A tryptophan on a surface loop marks this binding site on a dual specificity protein phosphatase family protein from Acidobacteriota. The binder is a 93-residue minibinder that meets it with several strands and their loops.

Target sequence: MTWVTGRIAVGGGIWTAENMAAVARSGITHIIDMQIEFDDTELSRPHAIEVLWNPIDDDFQPKPPEIFERGVEFATEALSQEGTKLFIHCAAGVHRAPMMTLAVLCSTGWTTDAARDLIEKERPVVDFADVYLRSVERFLDQQVRAGK

Starting binder: GLIEIFLRVKESPEEVEKVFEKILEKLKEYSLEVLEDSNSIFYLFKKGENYIVVITKLRESDNPNILYVMADEEDKEDVDIVLEILREYFEID

The two are predicted to dock like this:
Amino acid sequence: MTWVTGRIAVGGGIWTAENMAAVARSGITHIIDMQIEFDDTELSRPHAIEVLWNPIDDDFQPKPPEIFERGVEFATEALSQEGTKLFIHCAAGVHRAPMMTLAVLCSTGWTTDAARDLIEKERPVVDFADVYLRSVERFLDQQVRAGK
Amino acid sequence: GLIEIFLRVKESPEEVEKVFEKILEKLKEYSLEVLEDSNSIFYLFKKGENYIVVITKLRESDNPNILYVMADEEDKEDVDIVLEILREYFEID
Repeated sequence: MTWVTGRIAVGGGIWTAENMAAVARSGITHIIDMQIEFDDTELSRPHAIEVLWNPIDDDFQPKPPEIFERGVEFATEALSQEGTKLFIHCAAGVHRAPMMTLAVLCSTGWTTDAARDLIEKERPVVDFADVYLRSVERFLDQQVRAGK
Repeated sequence: GLIEIFLRVKESPEEVEKVFEKILEKLKEYSLEVLEDSNSIFYLFKKGENYIVVITKLRESDNPNILYVMADEEDKEDVDIVLEILREYFEID
């Protein structure tokens, strides 16, 4: 788990109750789980952690704007509350979670270049595949056109 | 907390399954569950309620060379055994 801001962390999967307990001890209150392969919801119950299961495959195909809309809406609501901390994760925290984190940061006012630089600096293993970057840019462009 | 270890491998492994068979020989309390998505193979080495997760990333265009190891800090001794075995088969960056 890597903190990219004071309130947003990026990382790999949560597979066990012990993993989730460690996430809770880190102060995480909200999770966006990008894994098609595993839903964190049952593991979160003992910890009062809010989970958005936002599943996608890591198949290097374009991702629909709805994935980013759901994640950004959840993140915005979470971060509007004091003391909340958000963990955005997939299996390895290399492709899917960084893509979602880029969309979240940009929705809060970061430029795409600055958000990408921040994420890559804090978590060097991140790999922004071109198709995923274009998917985020398409989502952000649609938000501007919709007056969002 | 959680252990995350990234191994940047300069050369592609020839026989990944042999590596994981050796891991199981050394870590006899573990069983192996395999999951896949379109680009990755997930090797979950299970002991009771705990997992040591090894992920291989298989990108078509790059013949990917990233190994990702995740575990609980309490399993560090077993993780060190996994890493020792992985170093026998992969050149690490």

All structures and binding outcomes here are predictions from modelling, not measurements. At the start, binder residues F42, L44, V53 and M70 surround that tryptophan, the target's W15.

## Design 1: Y68→Q

Binder Y68, on the fifth strand, rests against target G12 and A92. Y68→Q is predicted to leave the binder on par with the starting sequence, which remains the working design. Glutamine still touches A92 and hydrogen-bonds to its backbone, perhaps making up for the lost ring.

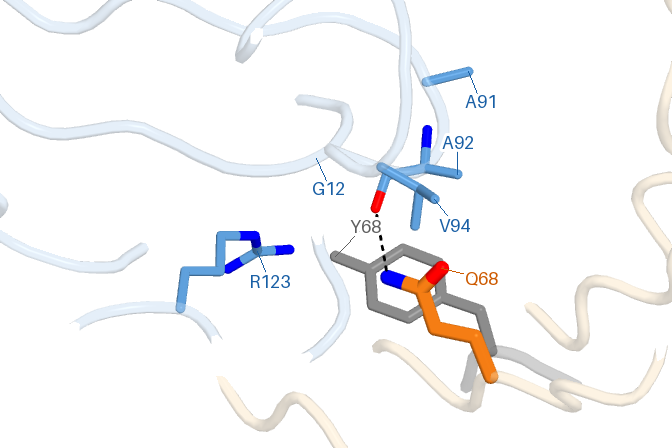
Y68→Q near target G12 and A92, with the old side chain gray, the new one orange and target residues blue. Each close-up shows one of several predicted models, with close polar atoms joined by dashes; the description keeps to bonds found in a majority of the models.

## Design 2: S38→D

Binder S38, in a loop, hydrogen-bonds to target D57 and touches D59. For S38→D, predicted binding is lower, and serine stays. No reliable complex emerges, but a charged aspartate presumably cannot replace the hydroxyl as a donor to D57.

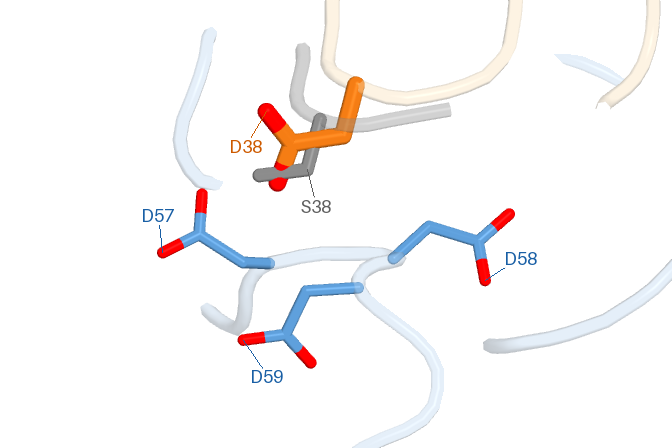
S38→D beside target D57, D58 and D59.

## Design 3: G1→K and F6→P

Binder G1 grazes target A22 and R25, while F6, on the first strand, lies against target R123 and V125. Computed binding after G1→K and F6→P is weaker, and both are dropped. The binder's placement is uncertain. Proline may disrupt the strand's backbone hydrogen bonds, though neither mutation is tested alone.

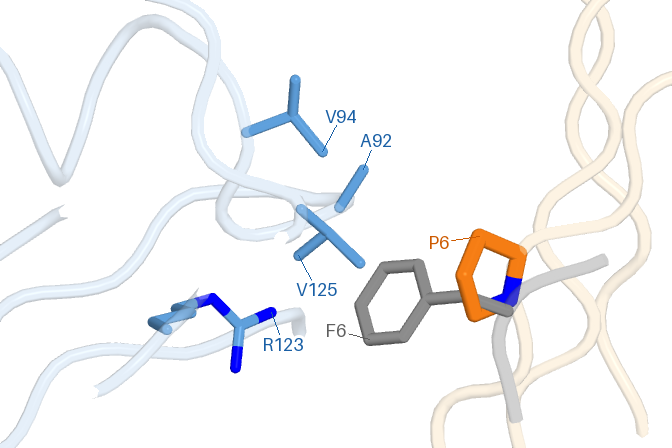
F6→P near target R123 and V125.

## Design 4: E4→I and K57→N

Binder E4, on the first strand, forms a salt bridge with target R123 and a hydrogen bond to the backbone of target M1. Binder K57, on the fourth strand, has no steady partner. The form carrying E4→I and K57→N is expected to grip the target less tightly and is set aside. It yields no dependable structure, and this pair alone cannot show which mutation is responsible.

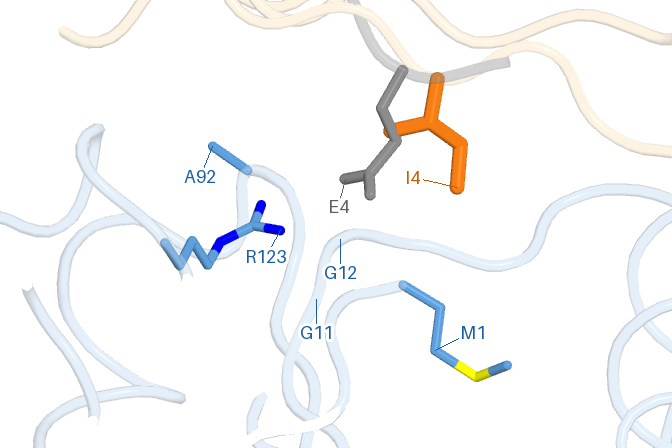
E4→I near target M1 and R123.

## Design 5: S38→K

A positive side chain now replaces binder S38, the partner of target D57. S38→K makes the binder inferior to the working design in predicted binding, and is not kept. Its contacts cannot be assigned with confidence. Since both charges lose ground, this position probably depends on serine's small size and hydroxyl.

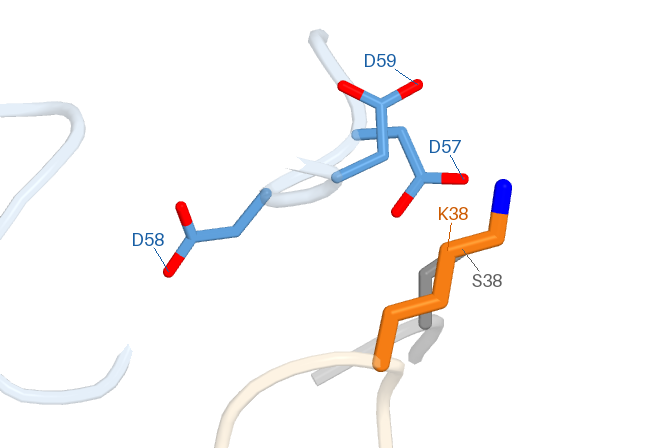
S38→K beside target D57, D58 and D59.

## Design 6: F42→Y

Binder F42, on the third strand, contacts target W15, E37 and A91. For F42→Y, modelled binding is about steady, so phenylalanine stays. Tyrosine hydrogen-bonds to target E37 and R96 but leaves W15, apparently an even trade.

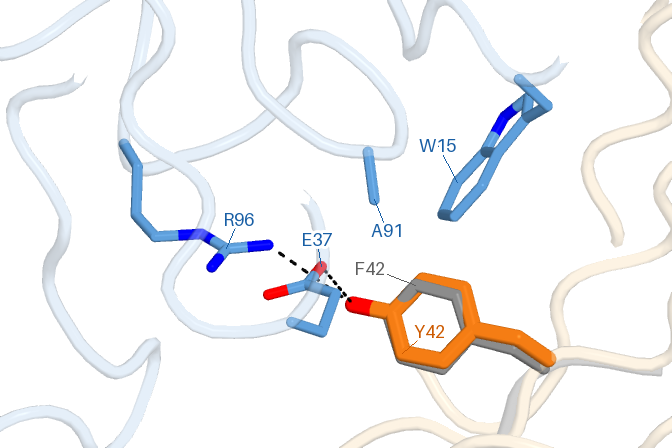
F42→Y among target W15, E37, A91 and R96.

## Design 7: Y51→E

Binder Y51, on the fourth strand, leans on target T16. Predicted binding after Y51→E is about the same, and the working design is unchanged. Glutamate also reaches T16, suggesting that this contact needs no aromatic ring.

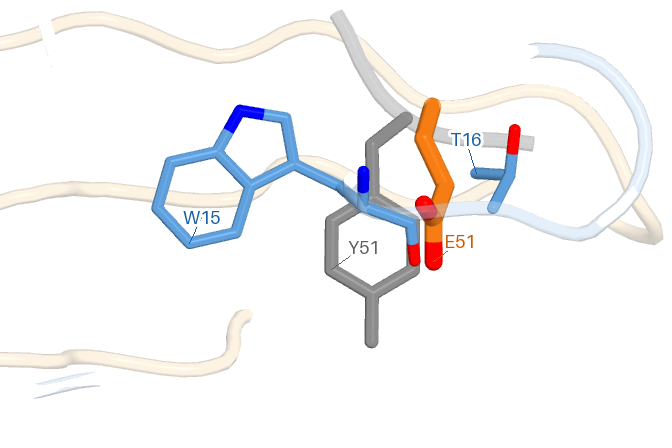
Y51→E near target W15 and T16.

## Design 8: E4→I

This mutation alone removes the binder carboxylate that engages target M1 and R123. The E4→I form is predicted to grip less tightly, so glutamate stays. There is no trustworthy pose to inspect, but isoleucine can make neither polar contact. That loss could also account for design 4.

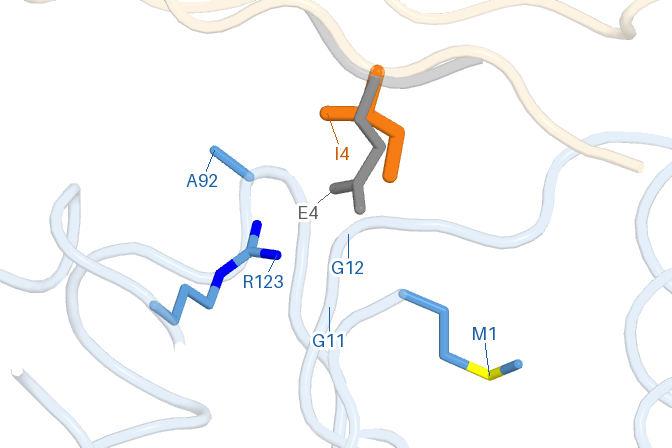
E4→I laid onto the earlier design's pose, near target M1 and R123.

## Design 9: D37→S

Binder D37, in a loop, pairs with target R96 but sits close to the target's acidic E37, D57 and D58. In predicted binding, D37→S makes the binder far superior, and this becomes the working design. Serine only brushes target E37. The likely gain is relief from repulsion, which seems to outweigh the lost salt bridge: a charge must be judged against all its neighbours.

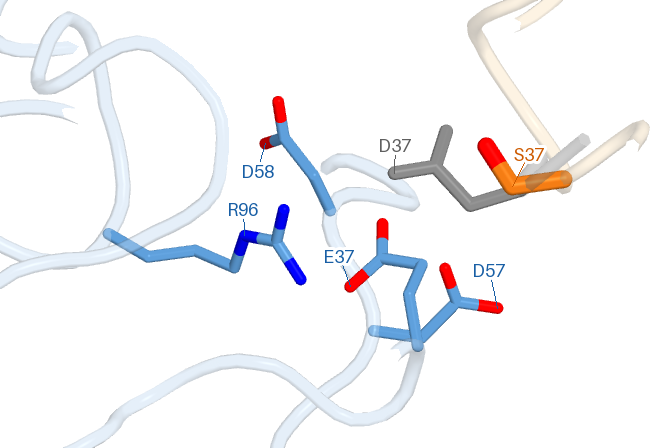
D37→S among target E37, D57, D58 and R96.

## Design 10: A71→H

Binder A71, on the fifth strand, has no lasting contact with the target. For A71→H, computed binding is far lower, and alanine stays. Histidine makes no steady contact either, so direct interactions do not explain the drop. Its bulk may shift the binder, since binder L2 loses target A22 and binder M70 loses target N19.

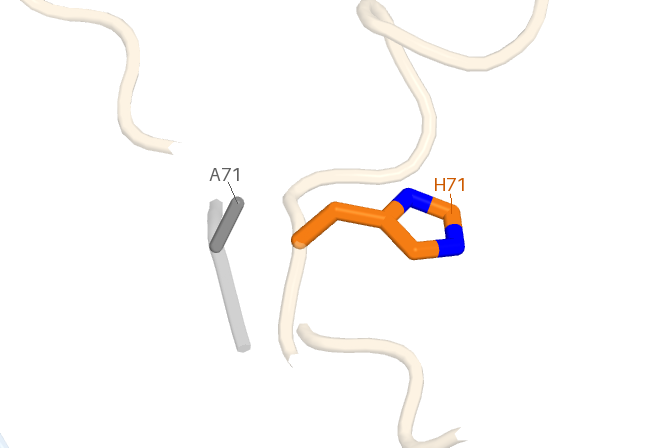
A71→H, with no target residue close enough to draw.

## Design 11: D72→H

Binder D72, also on the fifth strand, lies near the like charge of target E18. Predicted binding after D72→H is far weaker, and the mutation is discarded. Histidine touches and hydrogen-bonds to E18, while binder M70 loses target N19. These contacts do not explain so large a decline.

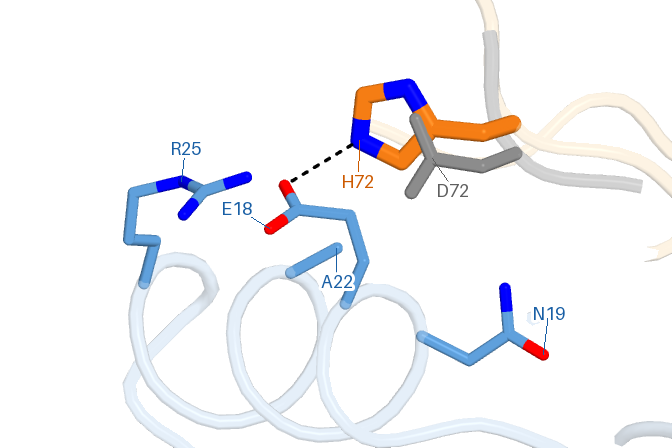
D72→H near target E18, N19, A22 and R25.

## Design 12: Y51→I and M70→Q

In the working design, binder Y51 touches target W15 and T16, and M70, on the fifth strand, touches target W15 and N19. The form with Y51→I and M70→Q is predicted to grip more tightly, and both mutations are carried forward. Isoleucine keeps T16, while glutamine settles against target G12 and hydrogen-bonds to the backbone of G13. Binder Y68 also gains target V94. Glycines leave their backbone accessible to an amide, which may help, but neither mutation can be credited alone.

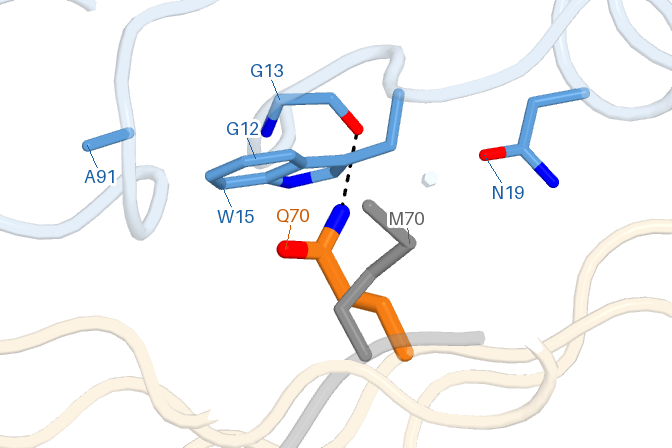
M70→Q near target G12, G13, W15 and N19.

## Design 13: F6→Y

Binder F6 now rests on target V125. F6→Y leaves the binder on par with the working design in modelled binding, and is not adopted. The ring keeps the same contact, and the hydroxyl appears to add little.

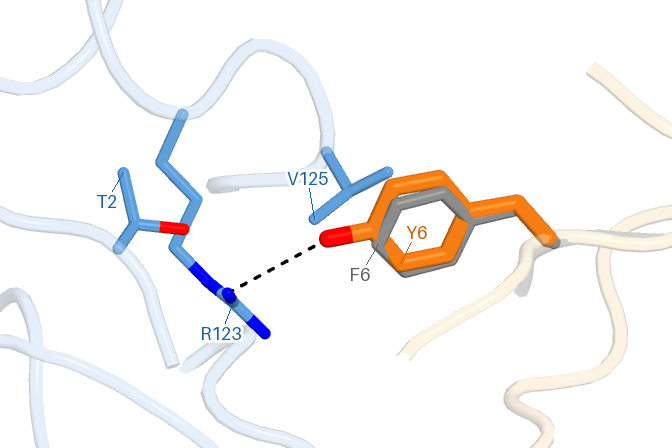
F6→Y near target T2, R123 and V125.

## Design 14: L58→R

Binder L58, on the fourth strand, sits against target V94. For L58→R, expected binding is lower, so leucine stays. Arginine contacts target F60 instead, binder E60 loses that ring, and binder S37 loses a hydrogen bond it has by now formed with target E37. Giving up the nonpolar pairing with V94 is a plausible cost.

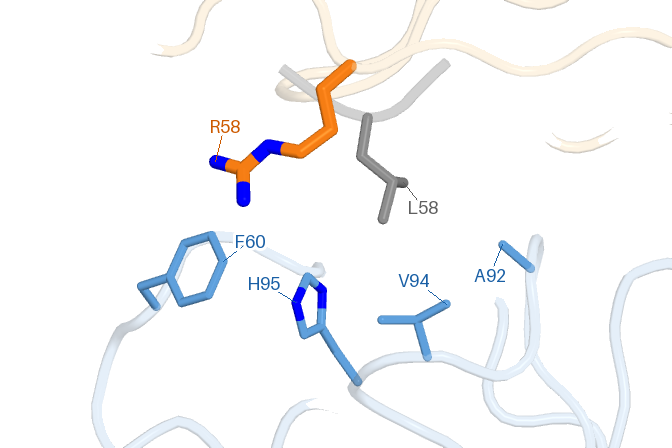
L58→R near target F60, A92, V94 and H95.

## Design 15: D62→K

Binder D62, in a loop, presses against another acid, target D127. Predicted binding after D62→K is stronger, and the mutation joins the working design. Lysine still touches D127 and adds a backbone hydrogen bond to it. No salt bridge appears, so the benefit probably comes from that bond and reduced repulsion.

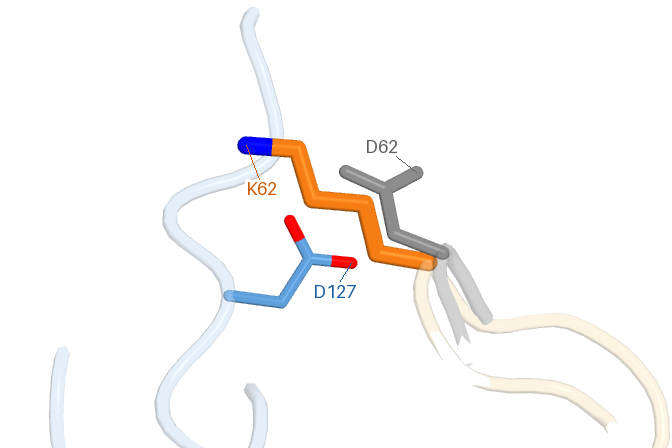
D62→K beside target D127.

## What the target favors

The best design combines D37→S, Y51→I, D62→K and M70→Q. Its interface is confidently modelled, and its predicted binding is far better than the start's.

Final binder: GLIEIFLRVKESPEEVEKVFEKILEKLKEYSLEVLESSNSIFYLFKKGENIIVVITKLRESKNPNILYVQADEEDKEDVDIVLEILREYFEID

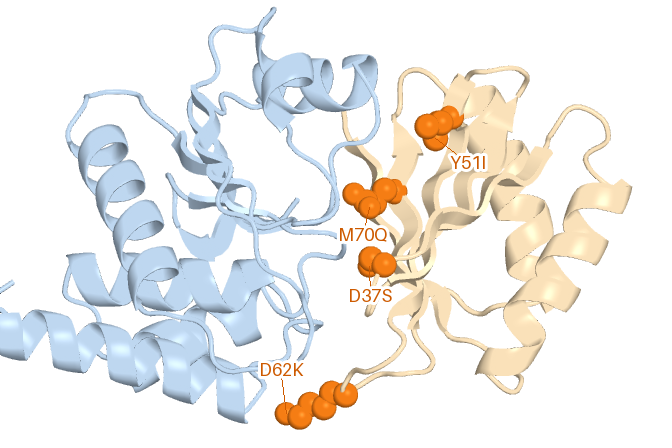
The final complex, with the target pale blue, the binder pale orange and side chains that differ from the start as orange spheres.

The predictions favor a nonpolar centre, with binder L35, F42, L44 and V54 around target W15, and binder L58 and Y68 against target A92 and V94. Around it they favor specific polar partners: glutamate at binder position 4 for target M1 and R123, small neutral serines at 37 and 38 facing the target's acidic loops, and lysine over aspartate at 62 beside target D127. Binder I51 and Q70 are favored as a pair, meeting target T16 and the glycines G12 and G13. Tyrosine at binder position 6 or 42, or glutamine at 68, is tolerated without clear gain.

The predictions argue against an acid at binder position 37 or 62, either charge at 38, isoleucine at 4, arginine at 58 and possibly proline in the first strand. They weigh heavily against histidine at 71 or 72, even where it adds a hydrogen bond.